Tuning a nanobody against a SnoaL-like protein

The starting design is a 113-residue nanobody that sits against a SnoaL-like protein from Pseudonocardiaceae, using all three CDR loops and part of its framework.

Target: MSDLGSTPLGVAVRDTTRQEIAEWFAQYDALVPTADVERMAELAVFPLNEVTDSADGTGSANQTDRADYLQVMRAQLGSAPADLDMRVTRTPIFLSENIVLVVSDGTMTAAGQTVPMHYADVLIRVAGQWRFQTQIQAGWG

Starting binder: QVQLVESGGGLVQPGRSLRLSCAASGYTLGLVQIAWYRQAPGKQRELVASIFSPIIIDYADSVKGRFTISRDNGKNTVYLQMNSLKPEDTAVYYCNVGSADYWGQGTQVTVSS

Computed backbone of the complex, before any changes:
Amino acid sequence: MSDLGSTPLGVAVRDTTRQEIAEWFAQYDALVPTADVERMAELAVFPLNEVTDSADGTGSANQTDRADYLQVMRAQLGSAPADLDMRVTRTPIFLSENIVLVVSDGTMTAAGQTVPMHYADVLIRVAGQWRFQTQIQAGWG
Amino acid sequence: QVQLVESGGGLVQPGRSLRLSCAASGYTLGLVQIAWYRQAPGKQRELVASIFSPIIIDYADSVKGRFTISRDNGKNTVYLQMNSLKPEDTAVYYCNVGSADYWGQGTQVTVSS
Repeated sequence: MSDLGSTPLGVAVRDTTRQEIAEWFAQYDALVPTADVERMAELAVFPLNEVTDSADGTGSANQTDRADYLQVMRAQLGSAPADLDMRVTRTPIFLSENIVLVVSDGTMTAAGQTVPMHYADVLIRVAGQWRFQTQIQAGWG
Repeated sequence: QVQLVESGGGLVQPGRSLRLSCAASGYTLGLVQIAWYRQAPGKQRELVASIFSPIIIDYADSVKGRFTISRDNGKNTVYLQMNSLKPEDTAVYYCNVGSADYWGQGTQVTVSS
């Protein structure tokens, strides 16, 4: 039985690989306010895995195809509050040169309310390019 | 194709509670605005409550403190808990996803003695 919580986080990778992830997220963050959902879809693998849970204590996983992704993202970006301010710190945990878990911690502020946010993404390298493979967030509250 | 189905409406006495549900199908709900609107006979449809994420929530002044919106993405469902109901809450209640592109058929809430 392994000891939880005392293990080093991930493996060492080349400095260039760390820089690729930093630049990838800079590109992704710049795309979100443009609402160019078709370009955002090019940053994901389809079917895209989504992991969430419910208040009944049950986790779930679903796969989303490209067409459904576009439909959801158009609705999501079109409904964002005009005063939304998101501040996120990302911690990459590499499992290899080609697989990274990125844990995000931050806050979301709108309409005078500030709340914490925590989520994670799995990115994989496909044909030389990093892409979302799994998106993970709590689904209840 | 996204479909929304409201349920949980009914006839209740003033001061009682109802819980409305809005079940989505056709995709998994994510970080998207979901809202409850209501429309009483002869009146315009008005926003009651909205939830952009599980944690960013807004209410109309007339329901603040009495109604609670919540979501459970694992069940693809949004809820409206309506407490301390008043006759002026009588309306057809609709849920909406996104910028008004997707609507349910509505559920009737009637508050009467």

Residues are numbered sequentially along each chain, not by an antibody scheme. The binder's CDR1 and CDR3 meet a target helix carrying Q71, V72, A75 and Q76. In CDR2, F52 rests on a nonpolar target patch of A80, P81, L84 and M108, while framework residues R71 to K75 lie along target S54 to D56, G139 and G141. Every structure and binding verdict here is computed, not measured.

Does Y27S/A100K compromise binding relative to the starting design? Prediction: no, it improves binding and becomes the incumbent, the best design so far, on which the next candidate is built. In CDR1, Y27 leans on target V72, whereas serine only grazes V72 and T64. Position 100 in CDR3 has no steady contact either way. The backbone of binder Q1 gains a hydrogen bond to target D68, but neither mutation can be credited alone.

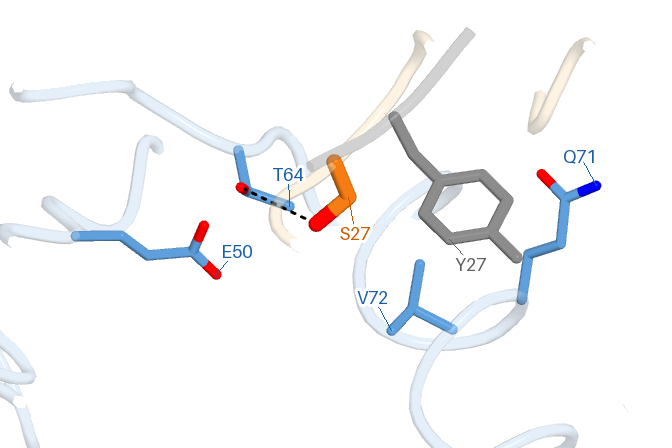
Y27S near target E50, T64, Q71 and V72, with the old side chain gray, the new one orange and target residues blue. The close-ups each come from a single predicted structure, whose polar contacts are dashed; the text counts only contacts that most of the models share.

Which binds more strongly, G98S or the incumbent? Prediction: the incumbent. In CDR3, G98 brushes target A75 and S79, and serine makes no lasting contact, although its neighbor S99 now meets target G78 and S79. The loop may need glycine's small size or backbone freedom.

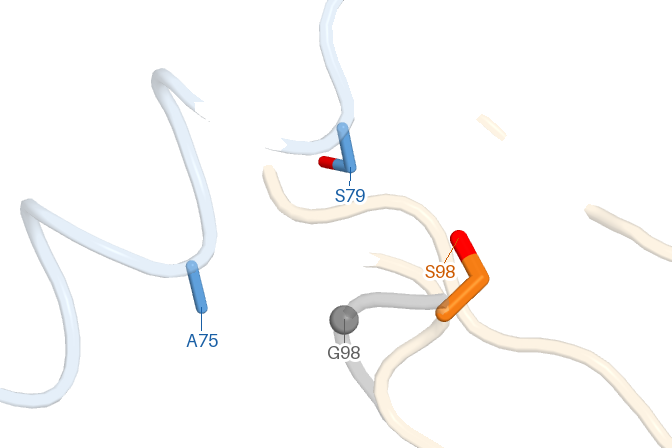
G98S beside target A75 and S79.

With F52N, would the complex be more or less stable? Prediction: much less stable. The CDR2 phenylalanine lies against target S79, A80, P81 and L84, and with asparagine the binder cannot be placed confidently. A short polar amide is probably a poor cover for this largely nonpolar patch.

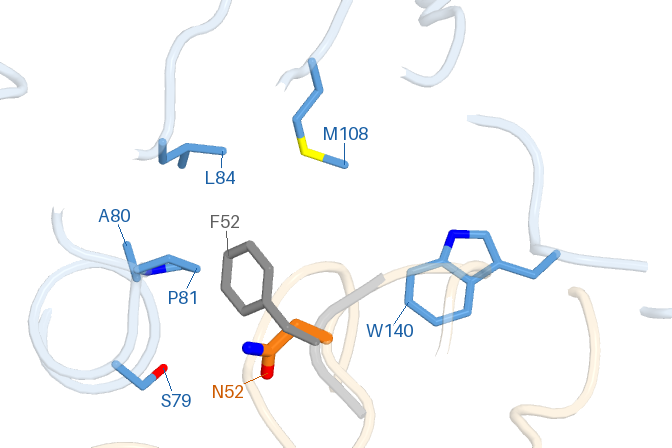
F52N, laid onto the earlier design's pose, near target A80, P81 and L84.

Would L31V/I55V be worth keeping? Prediction: no, binding declines sharply. L31 in CDR1 touches target M108, and I55 in CDR2 touches target Q113 and V115. Each valine is one carbon smaller and may fall short of those partners, though there is no reliable pose to confirm it.

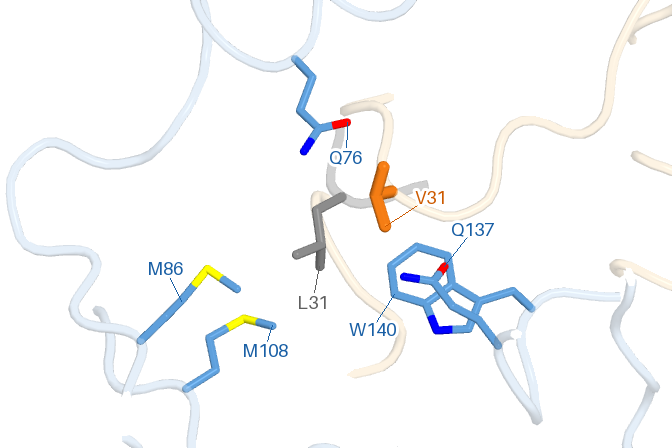
L31V near target Q76, M86 and M108.

Does Q33K/Y102F compromise binding? Prediction: no, it is an improvement, and both mutations carry forward. Position 33 in CDR1 keeps its backbone hydrogen bond to target S79. In CDR3, F102 gives up tyrosine's hydrogen bond to target Q71 but rests on both Q71 and A75, and framework G74 gains a backbone hydrogen bond to target S60. Broader packing on the helix may help, though the two mutations are not separated.

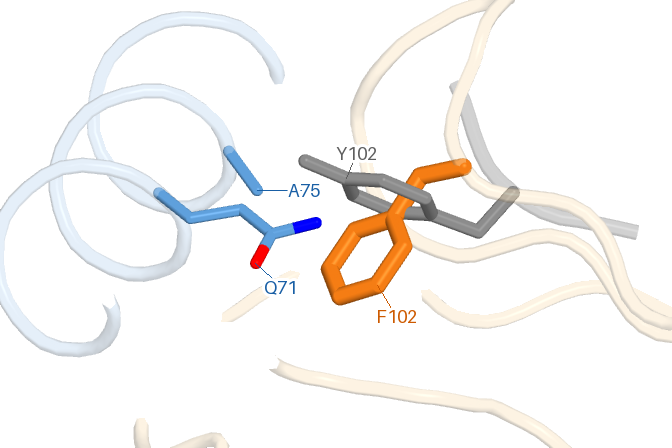
Y102F beside target Q71 and A75.

How does I51L/F52V rank against the incumbent? Prediction: the incumbent binds far more strongly. Binder I51 has no steady target contact, while F52 covers target A80, P81 and L84. The candidate yields no trustworthy pose. As with F52N, losing the ring is the likely problem, although I51L could contribute.

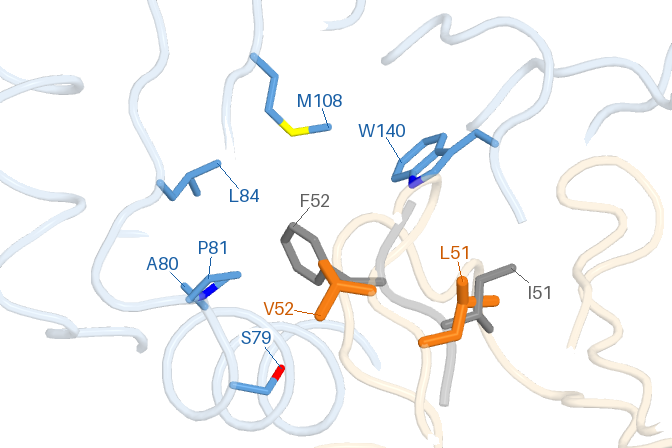
I51L/F52V near target A80, P81 and L84.

Would V32M/S99G make the complex more or less stable? Prediction: much less stable. M32 in CDR1 keeps valine's contacts with target A75 and Q76 and adds V72, while G99 in CDR3 just reaches target S79. Other contacts form, but binder S27 and L29 lose hydrogen bonds to target T64 and Q76, and binder L31 leaves target M108. The longer side chain may be pushing CDR1 out of place.

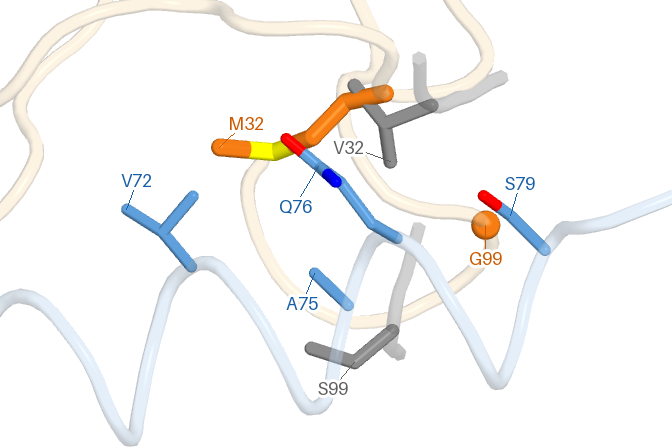
V32M/S99G near target V72, A75, Q76 and S79.

Is G98R/S99F worth adopting? Prediction: no, binding falls steeply. Two small CDR3 residues with little target contact become bulky ones, and no dependable pose emerges. Crowding near the end of the target helix is a plausible cause.

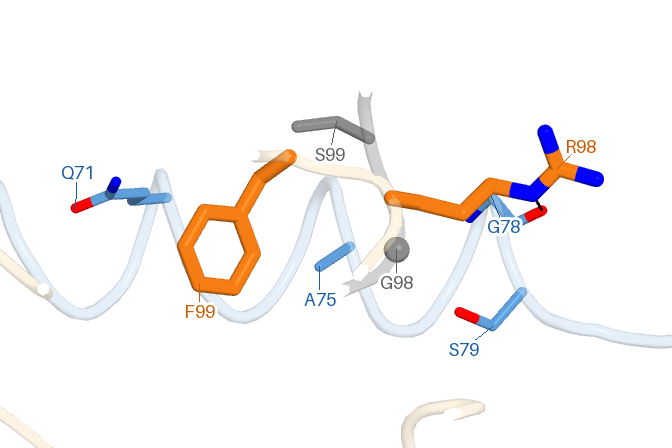
G98R/S99F near target Q71, A75, G78 and S79.

Does S53G compromise binding? Prediction: no, it improves it and joins the incumbent. In CDR2, serine skims target M108 and W140, and glycine skims only W140. Next door, however, binder P54 now settles on target M108. Removing a side chain may let the loop fit this nonpolar surface more closely.

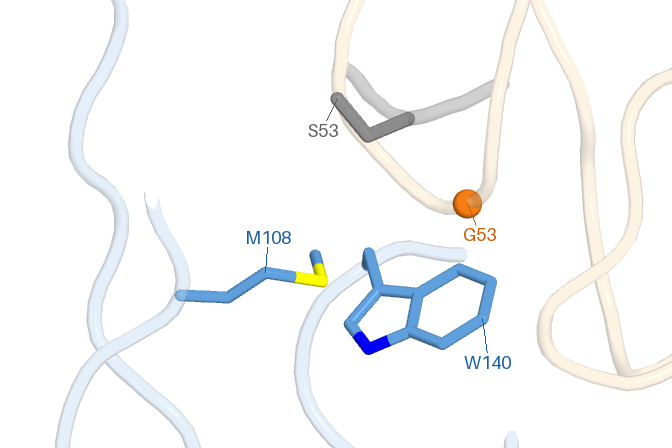
S53G beside target M108 and W140.

Which binds more strongly, V32I/F52Y or the incumbent? Prediction: the candidate, which takes over. Y52 keeps an aromatic ring on target A80, P81 and L84 and also reaches M108. I32 trades valine's packing on target A75 and Q76 for a backbone hydrogen bond to Q76. Elsewhere in the binder, S27 replaces T28 in hydrogen bonding to target E50, Q1 and V2 gain helix contacts, and L31 leaves target M86 and M108. Either mutation, or both, could supply the gain.

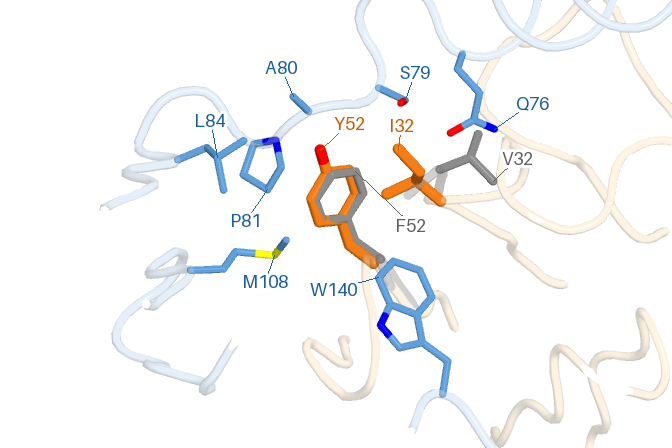
V32I/F52Y near target Q76, A80, P81, L84 and M108.

With I32W/G98L, would the complex be more or less stable? Prediction: far less stable. W32 presses on target V72 and Q76 but loses the backbone hydrogen bond to Q76. L98 only grazes target S79, where glycine also brushes A75 and Q76. Binder S27 and L29 lose contacts with target E50 as T28 takes their place. The added bulk probably fits poorly beside the helix.

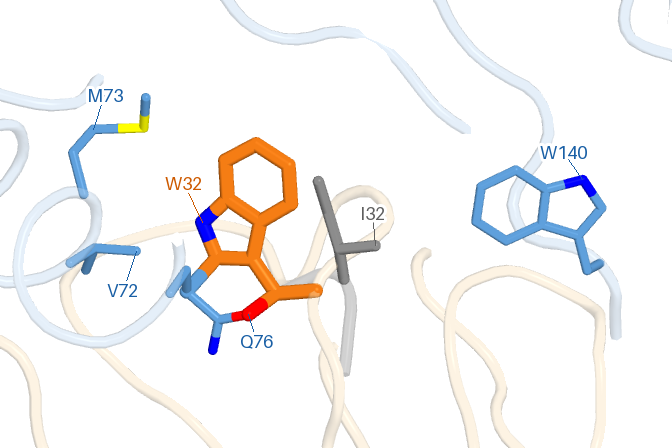
I32W near target V72, M73, Q76 and W140.

Would G26N/L29I be worth keeping? Prediction: not especially; binding barely changes, so the incumbent stays. In CDR1, N26 turns a faint touch on target N62 into hydrogen bonds with N62 and D68. I29 still sits on target E50, T52 and Q137, but loses Q135 and moves its backbone hydrogen bond from E50 to Q137. The gains and losses may cancel.

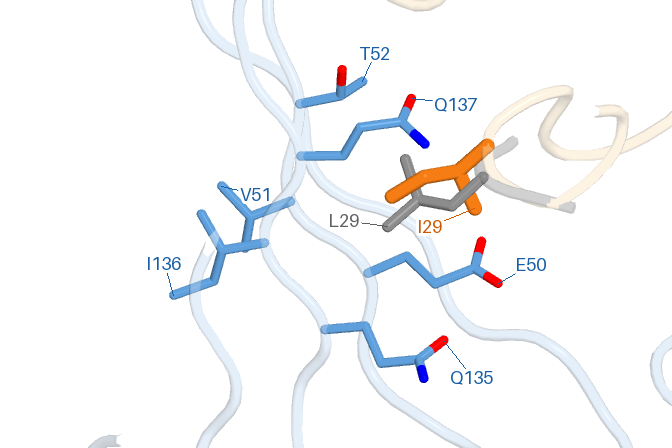
L29I near target E50, T52, Q135 and Q137.

Does the reversion S27Y compromise binding? Prediction: no, it matches the incumbent, which keeps serine. Tyrosine exchanges the hydrogen bond to target E50 for packing on T64, Y69 and V72, and binder T28 picks up E50 instead. CDR1 seems to have two comparable ways of meeting this surface.

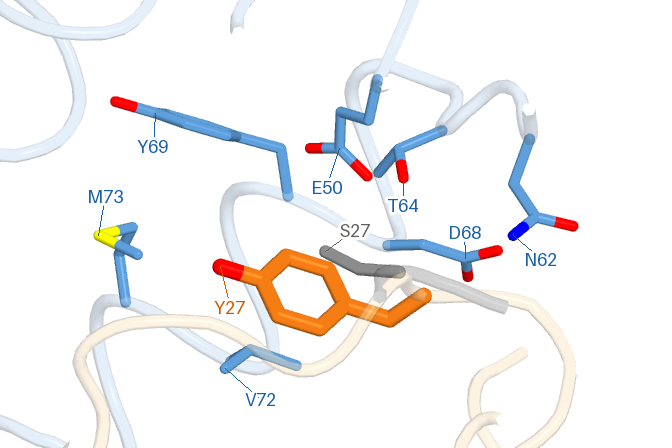
S27Y near target E50, T64, Y69 and V72.

How does G98N rank against the incumbent? Prediction: the incumbent binds more strongly. Where glycine hardly makes contact, asparagine hydrogen bonds to the backbone of target A75 and L77 and rests on S79. Yet binder Q1 loses its packing on target Q71, and binder S27 and L29 lose contacts with target E50. New local bonds apparently come at a cost to the wider fit.

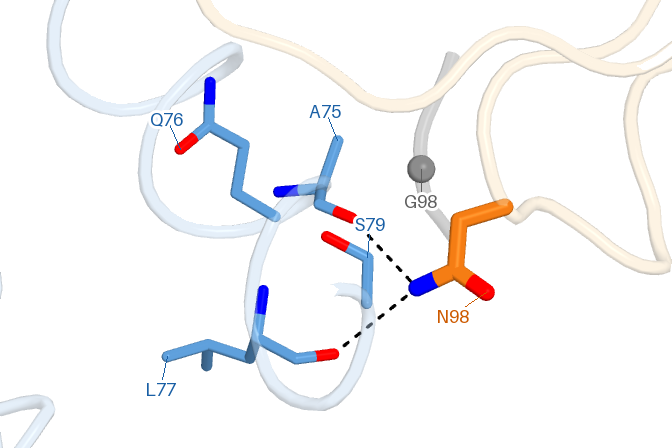
G98N beside target A75, Q76, L77 and S79.

Would L31M make the complex more or less stable? Prediction: more stable, so M31 is kept. Both side chains lie on target V72. Framework K75 gains contact with target D56, while binder V2 and L29 leave target V72 and Q135, respectively. Flexible, unbranched methionine may fit more easily, but the contacts do not clearly explain the gain.

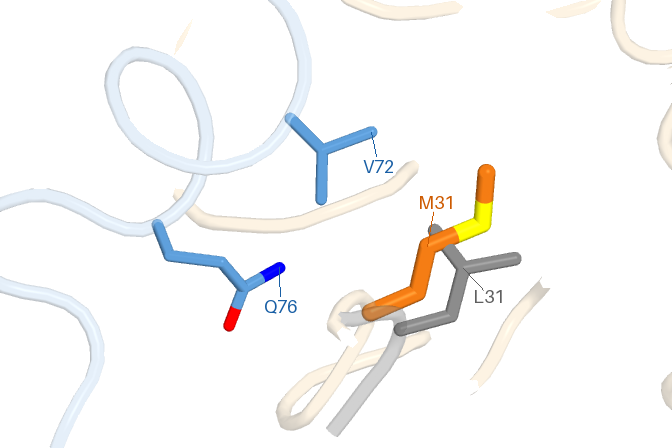
L31M beside target V72 and Q76.

Is P54I/I55W worth adopting? Prediction: no, binding drops greatly. Position 54 stays on target W140, but W55 holds only target M108 and V115, losing isoleucine's contacts with A110 and Q113. CDR1's contacts with target E50 also rearrange. CDR2 may miss proline's rigidity, lack room for tryptophan, or both.

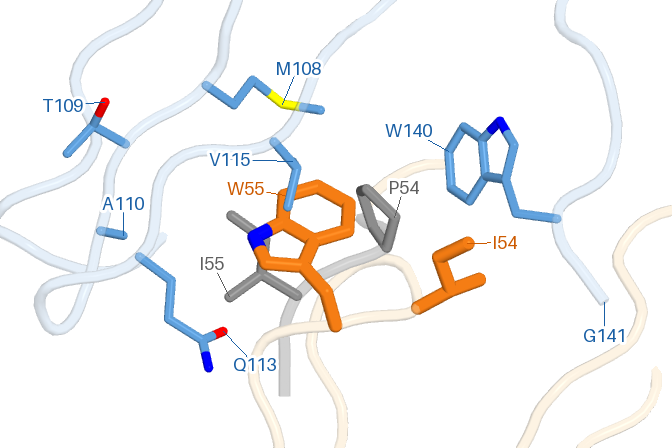
P54I/I55W near target M108, A110, Q113, V115 and W140.

Does P54N/I55P compromise binding? Prediction: yes, severely. N54 swaps packing on target W140 for a hydrogen bond to the backbone of target P116. P55 merely skims target Q113, V115 and G141, where isoleucine sits against M108, A110, Q113 and V115. The whole pose shifts, plausibly because CDR2 has lost much of its nonpolar grip.

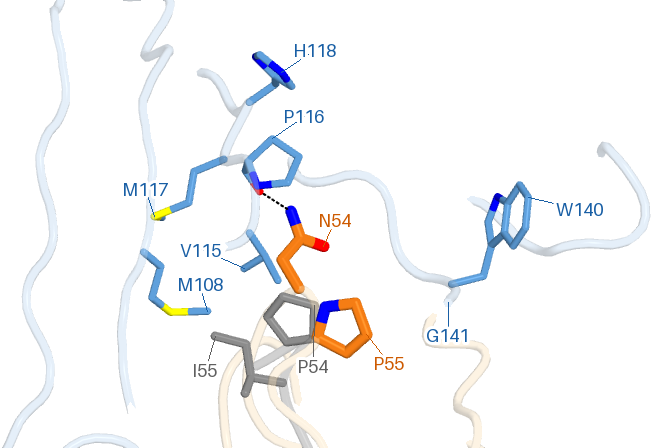
P54N/I55P near target M108, V115, P116 and W140.

The best design overall is the one completed by L31M. It carries Y27S/L31M/V32I/Q33K/F52Y/S53G/A100K/Y102F and is predicted to bind far better than the start, with a confidently modelled interface.

Final binder: QVQLVESGGGLVQPGRSLRLSCAASGSTLGMIKIAWYRQAPGKQRELVASIYGPIIIDYADSVKGRFTISRDNGKNTVYLQMNSLKPEDTAVYYCNVGSKDFWGQGTQVTVSS

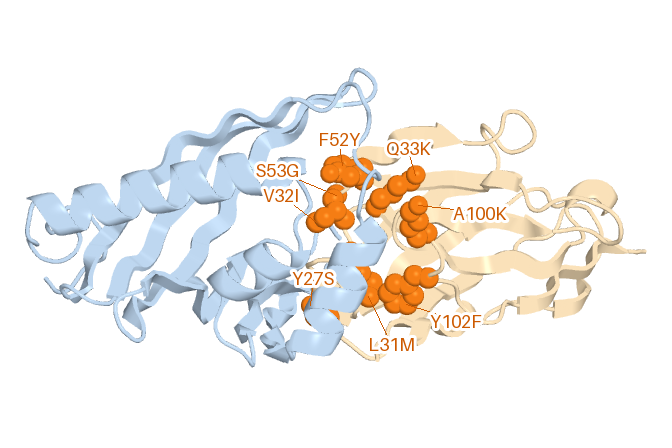
The final complex, with the target pale blue, the binder pale orange and side chains that differ from the start as orange spheres.

Against this target, the predictions favor a largely nonpolar CDR2: an aromatic ring at 52 over target A80, P81, L84 and M108, glycine at 53, proline at 54 on target W140, and isoleucine at 55 against target M108, A110, Q113 and V115. Along the target helix they favor methionine at binder position 31, a modest branched residue at 32, glycine at 98 and phenylalanine at 102, the last tested only together with K33. Binder position 27 accepts serine or tyrosine. The unchanged framework also carries part of the modelled interface, with N73 and G74 bonding to the target's backbone and K75 forming a salt bridge with target D56.

The predictions argue against removing the ring at 52 or replacing G98, even with a residue that adds hydrogen bonds. On the weaker evidence of paired mutations, they also disfavor long or bulky residues at 32, shortening 31 and 55 together, and replacing the P54 and I55 pair.